# Nanobody mutations against an HTH merR-type domain-containing protein

The target, an HTH merR-type domain-containing protein from Actinomycetota: MYDEPVYMISVAAKLAGMHPQTLRIYERKKLIDPKRTQGSTRLYSQRDVDRLKLIQMLTQGLGVNLAGVVKIFELQDEIEELQGLMEALQKQTAKLRGALDEELGKIQQSALVPMRRGELVLRKEKC

The starting nanobody, numbered sequentially along its chain: DVQLVESGGGLVQPGGSLRLSCAASESILSGSNMAWYRQGPGEQRELVAVIYPGFPNAYADSVKGRFTISRDNAKNMVYLLMSNLRPEDTAVYYCNRLLARPWGQGTQVTVSS

Predicted complex (target, then binder):
Amino acid sequence: MYDEPVYMISVAAKLAGMHPQTLRIYERKKLIDPKRTQGSTRLYSQRDVDRLKLIQMLTQGLGVNLAGVVKIFELQDEIEELQGLMEALQKQTAKLRGALDEELGKIQQSALVPMRRGELVLRKEKC
Amino acid sequence: DVQLVESGGGLVQPGGSLRLSCAASESILSGSNMAWYRQGPGEQRELVAVIYPGFPNAYADSVKGRFTISRDNAKNMVYLLMSNLRPEDTAVYYCNRLLARPWGQGTQVTVSS
Repeated sequence: MYDEPVYMISVAAKLAGMHPQTLRIYERKKLIDPKRTQGSTRLYSQRDVDRLKLIQMLTQGLGVNLAGVVKIFELQDEIEELQGLMEALQKQTAKLRGALDEELGKIQQSALVPMRRGELVLRKEKC
Repeated sequence: DVQLVESGGGLVQPGGSLRLSCAASESILSGSNMAWYRQGPGEQRELVAVIYPGFPNAYADSVKGRFTISRDNAKNMVYLLMSNLRPEDTAVYYCNRLLARPWGQGTQVTVSS
């Protein structure tokens, strides 16, 4: 849906308020990466259109040159990758926490668990 | 996963003002590039405003000078202050990290006399 390539270059350019030639320039500079059909036709997604609008907001609205936009997009990509890694790590931590809580619950149900090699001792007081 | 909940929409008259709010479930919002989007009836979604940490905010030409994006990191909130509203601003407004998904439910803004 958002990432689905559905717009031909003329439509994407109109939606972004740009000339199609500008979209080709941006593709060549790797600011946008449209998908290709079997017939080599470039198709743009709504995400691509939003990215084009963002380029325009940065260049025309804030006066950022294209080299600056490339760097901003590189940093955005790095942020997204780091956020993905954080989410994966948070999932793994939550899984380990759940397993630990389960084992501590078993120890608490057993009341007095004799101390052995590497085992945690006794029930945990809650609150 | 960070959950984003938009609120503050409603019915207003032309020339009126509204402030939309975007609440995040986690405090990492301060390190993120955040954006407001909107989708009018039968229209495609469009990017409206972007807020960057430590960098000037950016706006679509259609709202420049009328809308202001801001954030409150202590409250983990992003706002869109909309002034001098026009009927063409009628849309469902969405908050998200810049160019990210999934999308929330959005908040409806209706500008009509």

All structures and binding outcomes here are computed predictions, not measurements.

## Round 1: Y59->A and L99->Y

Q: What do Y59->A in CDR2 and L99->Y in CDR3 do?

A: They bring a large predicted loss. Binder Y59 only grazes target M57, while L99 rests against target D50 and R51 and hydrogen-bonds to R47 through the backbone. The variant has no reliable pose, and neither mutation can be singled out.

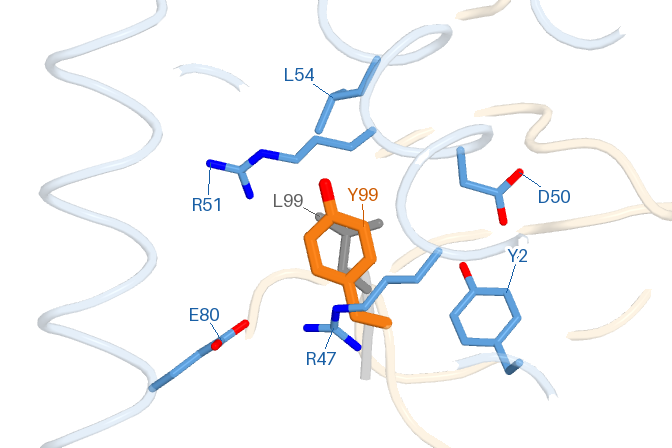
L99->Y near target R47, D50, R51 and L54, with the old side chain gray, the new one orange and target residues blue. Dashes in these pictures mark polar contacts in a single prediction; the discussion ignores those that don't recur across predictions.

## Round 2: R97->W

Q: How does R97->W in CDR3 fare?

A: It is predicted to be very harmful. Binder R97 hydrogen-bonds to target Q83, and with tryptophan no dependable pose emerges. A rigid, uncharged ring may be a poor substitute for arginine's flexible polar reach.

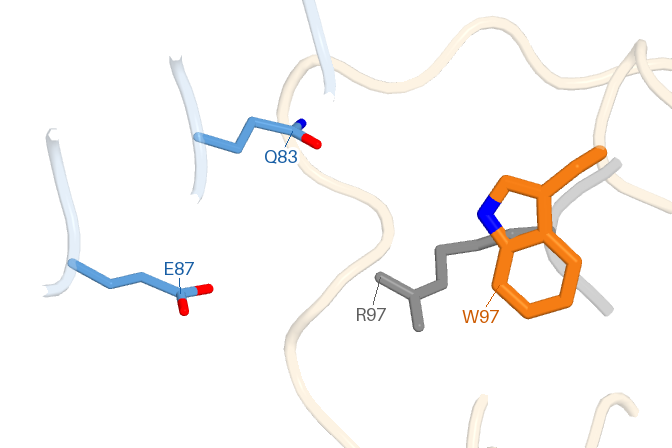
R97->W beside target Q83 and E87.

## Round 3: P56->T and R97->T

Q: What about threonines in CDR2 and CDR3, P56->T and R97->T?

A: The predicted loss is large. The pair replaces binder P56, which lies against target L62, and the arginine that bonds to target Q83. The resulting placement is too uncertain to interpret.

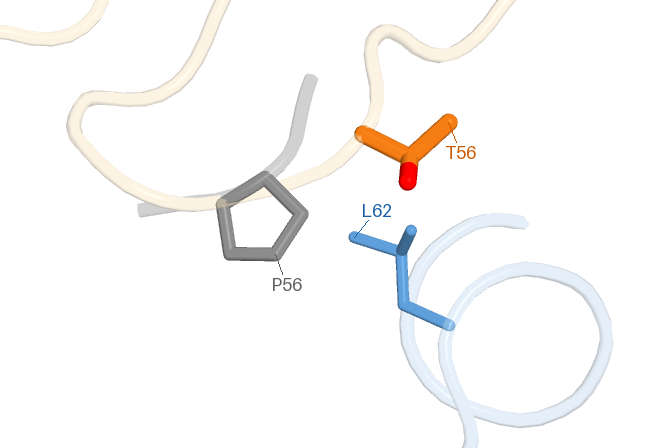
P56->T beside target L62.

## Round 4: I28->F and L98->R

Q: What follows from I28->F in CDR1 with L98->R in CDR3?

A: The pair is predicted to be strongly deleterious, and yields no trustworthy pose. Binder I28 only brushes target M86, but L98 nestles against target L54 and Q76. Placing a charge beside L54 could be costly.

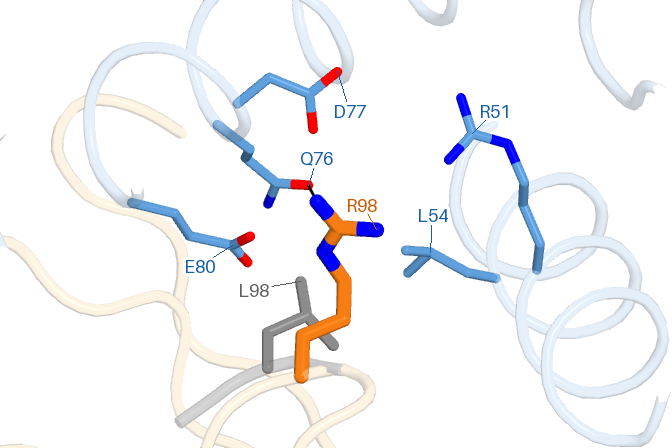
L98->R among target R51, L54, Q76, D77 and E80.

## Round 5: L98->F and R101->N

Q: How does CDR3 take L98->F and R101->N?

A: The result is a predicted loss, again without a reliable pose. Phenylalanine keeps binder position 98 hydrophobic but adds bulk near target L54, while asparagine cannot keep R101's salt bridge to target D3. Either could matter.

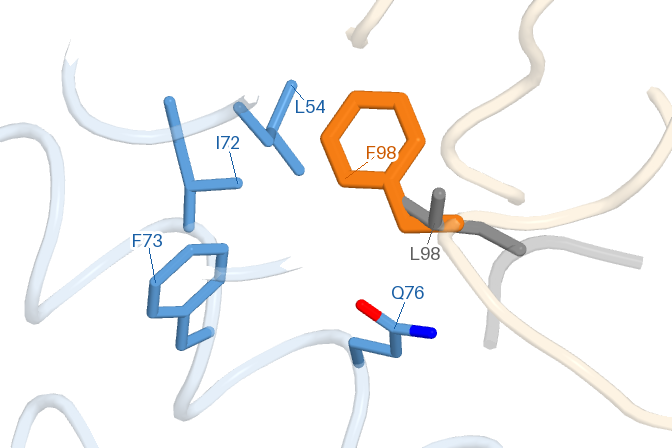
L98->F near target L54, I72, F73 and Q76.

## Round 6: R97->S

Q: What does a small polar residue, R97->S, do?

A: It is predicted to be very harmful, with no credible pose. Serine is probably too short to replace the bond to target Q83. Since large and small substitutes both lose on their own, arginine's reach and charge seem to matter.

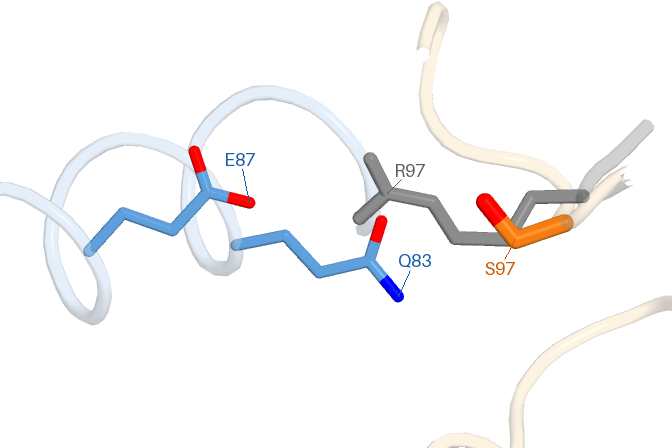
R97->S laid onto the earlier design's pose, beside target Q83 and E87.

## Round 7: S32->H and R97->Y

Q: What comes of S32->H in CDR1 with R97->Y?

A: A large predicted loss follows. Both original binder residues hydrogen-bond to target Q83, and with rings in their place the pose is unresolved. Losing R97 may be explanation enough.

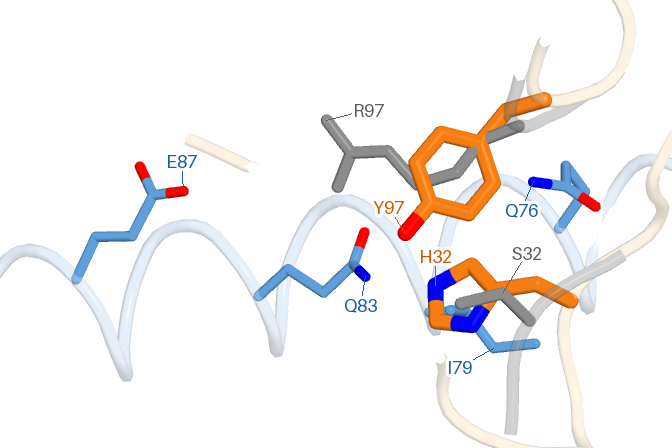
S32->H and R97->Y near target Q76, I79, Q83 and E87.

## Round 8: L98->R and L99->R

Q: How do adjacent arginines, L98->R and L99->R, perform?

A: They are predicted to be strongly deleterious. The binder's leucines cover target L54, D50 and R51. Arginines may be repelled by target R47 and R51, though no dependable pose supports this.

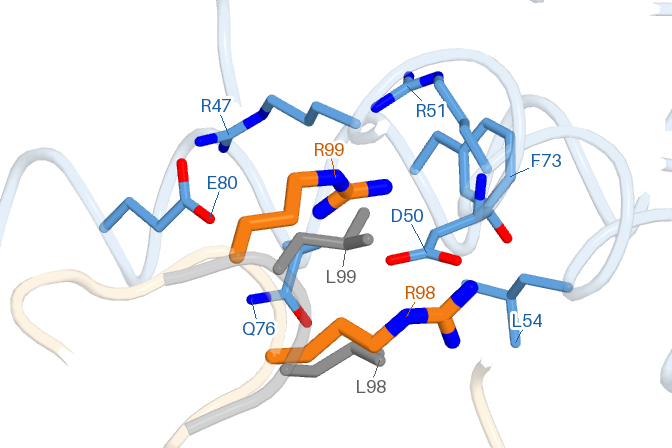
L98->R and L99->R laid onto the earlier design's pose, near target R47, D50, R51, L54 and Q76.

## Round 9: A58->P

Q: What does A58->P in CDR2 do?

A: It is predicted to be helpful, and the variant becomes the working design. Alanine touches only target M57, while proline also reaches L58 and L62. Its nonpolar ring probably fills this hydrophobic patch better. Meanwhile, binder Y52 trades target L58 for I72, and L98 loses its contacts with target Q76.

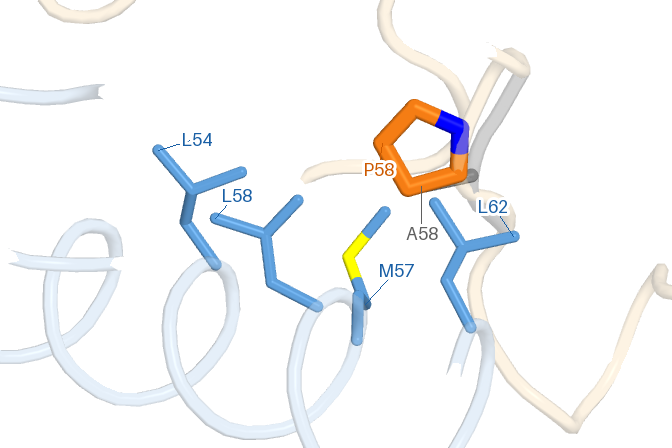
A58->P against target L54, M57, L58 and L62.

## Round 10: L98->I and A100->G

Q: What happens with L98->I and A100->G in CDR3?

A: They are predicted to be harmful. Isoleucine meets target Q76 instead of L54, and binder position 100 stays peripheral, near target Y2. Lost hydrophobic contact or a floppier loop could be responsible.

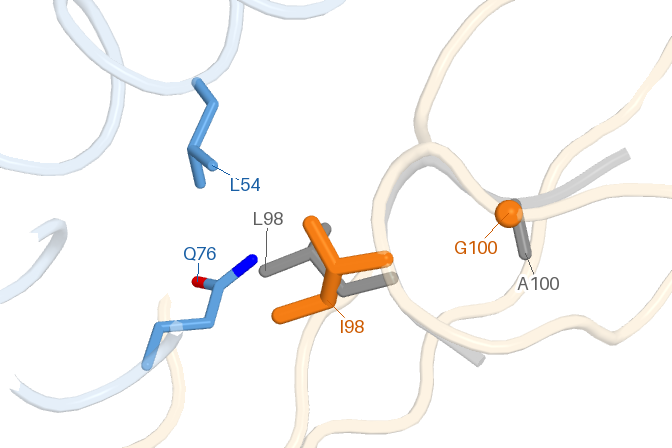
L98->I and A100->G, with target L54 and Q76.

## Round 11: S32->Q and L98->M

Q: How do the longer side chains of S32->Q and L98->M fare?

A: The pair gives a predicted loss. Methionine keeps target L54 and adds Q76, but binder Q32 merely leans on target Q83, where serine made a hydrogen bond. That missing bond may outweigh the added contact.

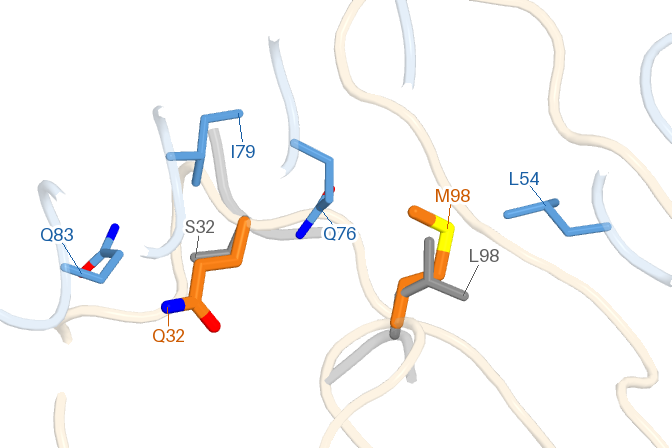
S32->Q and L98->M near target L54, Q76, I79 and Q83.

## Round 12: Y52->F and L99->F

Q: What about two phenylalanines, Y52->F in CDR2 and L99->F in CDR3?

A: They are predicted to be beneficial, and both join the working design. Binder F52 extends from target I72 to L54, L58 and Q76. F99 keeps leucine's contacts and adds packing with target R47 and L54. Nonpolar rings plausibly suit this surface around L54, though their separate contributions are unknown.

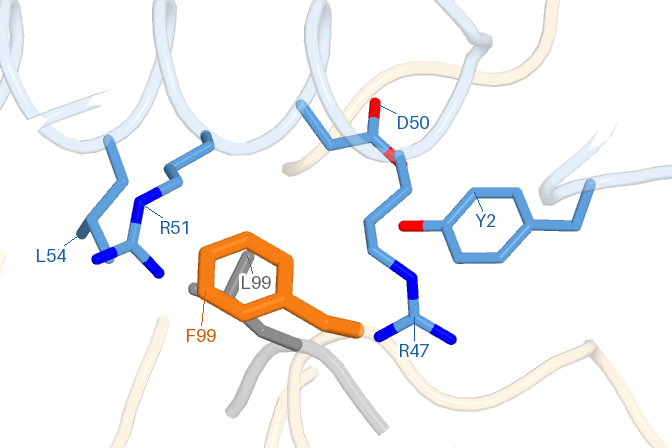
L99->F among target Y2, R47, D50, R51 and L54.

## Round 13: V50->L and P53->Q

Q: How does CDR2 respond to V50->L and P53->Q?

A: The outcome is a predicted loss. Binder Q53 keeps the backbone bond to target Q76 and adds a hydrogen bond to Q83, but L50 remains marginal, and binder F52 and P58 both lose target L54. New polar contacts apparently do not repay the lost packing.

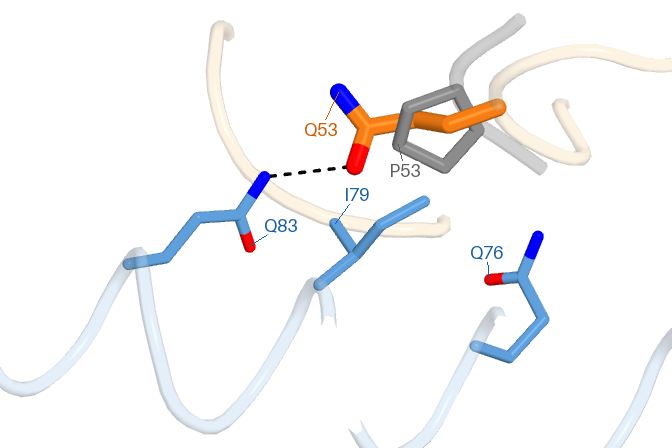
P53->Q near target Q76, I79 and Q83.

## Round 14: G31->L and F99->V

Q: What is the effect of G31->L in CDR1 with F99->V?

A: It is a large predicted loss. Binder L31 finds no lasting partner, where glycine skimmed target I79, E80 and Q83. Valine only grazes target R47 and E80, giving up F99's backbone bond and broad packing, which is the likelier cause.

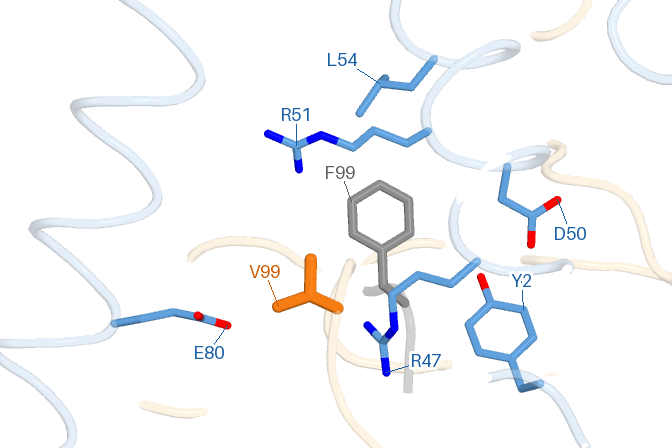
F99->V near target R47, D50, R51, L54 and E80.

## Round 15: F52->Q and A100->I

Q: Where do F52->Q and A100->I lead?

A: They are predicted to be very harmful. Binder Q52 hydrogen-bonds to target Q76 but abandons L54, L58 and I72, while I100 picks up target E80. A polar amide seems a poor cover for that hydrophobic cluster.

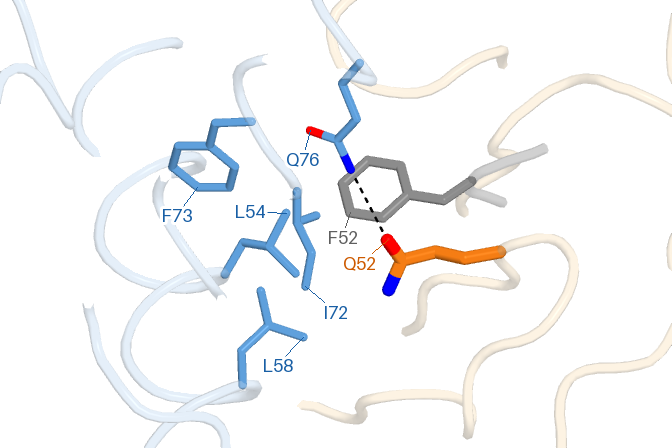
F52->Q among target L54, L58, I72, F73 and Q76.

## Round 16: P53->I and A100->R

Q: What do P53->I in CDR2 and A100->R in CDR3 bring?

A: They bring a predicted gain and enter the working design. Binder I53 retains the backbone bond to target Q76, and R100 forms a salt bridge with target E80, where alanine only skimmed Y2. Binder R101 also pairs with target D3, though F52 loses target L58. Charge complementarity may help, but neither mutation is tested alone.

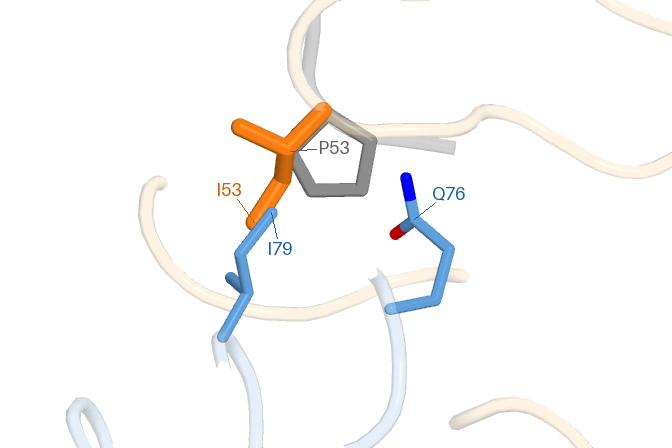
P53->I beside target Q76 and I79.

## Round 17: P56->Y and N57->L

Q: How do P56->Y and N57->L in CDR2 play out?

A: The pair is predicted to be strongly deleterious. Tyrosine leaves proline's partner, target L62, for I72, which binder F55 loses. Binder position 57 still only brushes L62. The compact proline may hold this loop in a better shape.

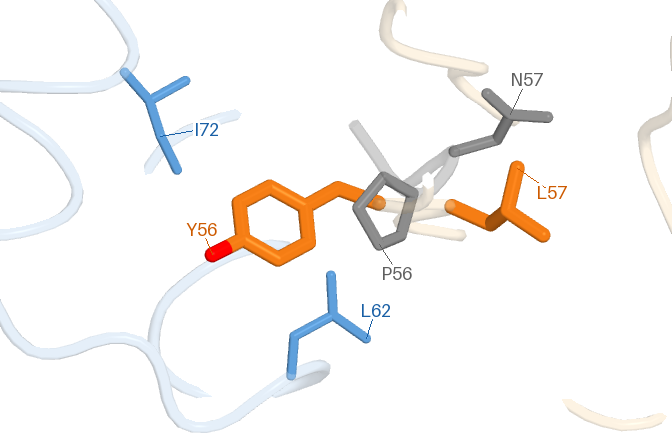
P56->Y and N57->L near target L62 and I72.

## Round 18: G31->I and G54->N

Q: What happens when two glycines are replaced, G31->I in CDR1 and G54->N in CDR2?

A: The pair is predicted to be helpful and is carried forward. Binder I31 settles against target M86, where glycine only grazed Q83; position 54 has no stable partner before or after. Binder S32 bonds to target Q83 and F52 contacts target L58 and I72, while R100 loses target E80. Added hydrophobic packing may explain the gain.

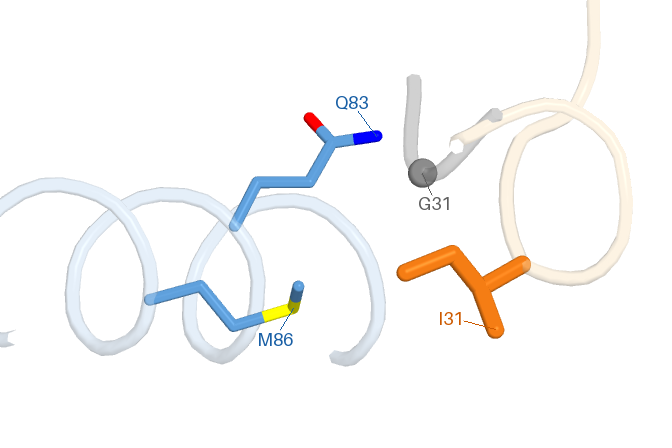
G31->I beside target Q83 and M86.

## The final design

The best design carries G31->I, Y52->F, P53->I, G54->N, A58->P, L99->F and A100->R: DVQLVESGGGLVQPGGSLRLSCAASESILSISNMAWYRQGPGEQRELVAVIFINFPNPYADSVKGRFTISRDNAKNMVYLLMSNLRPEDTAVYYCNRLFRRPWGQGTQVTVSS

It shows a large predicted gain over the start, with a confidently modelled interface.

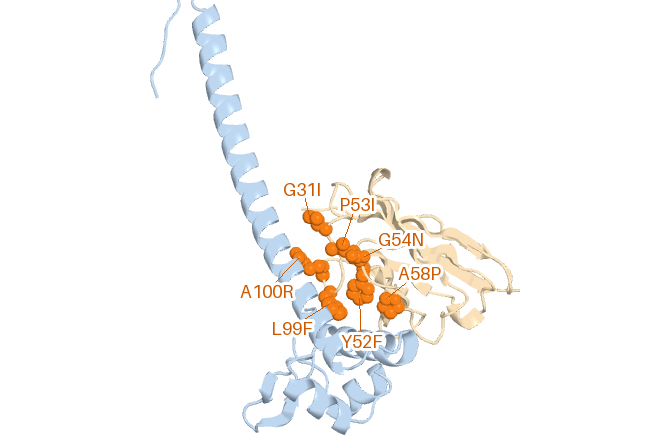
The final complex, with the target pale blue, the binder pale orange and side chains that differ from the start as orange spheres.

## What this target wants

The predictions favor nonpolar cover for target L54, M57, L58, L62 and I72, supplied by binder L47, F52, F55, P56, P58 and L98. They also favor phenylalanine at binder position 99, lying across target R47, D50, R51 and L54, and possibly isoleucine at position 31 against target M86.

Along the target's polar helix face, they favor hydrogen bonds and positive charge. In the final model, binder N33 bonds to target Q76, S32 and R100 bond to target Q83, and R97 and R100 form salt bridges with target E87.

The models argue most clearly against replacing binder R97. Evidence from paired mutations also discourages replacing P56 or L98, enlarging S32, putting valine or arginine at position 99, and trading F52's hydrophobic contacts for a hydrogen bond.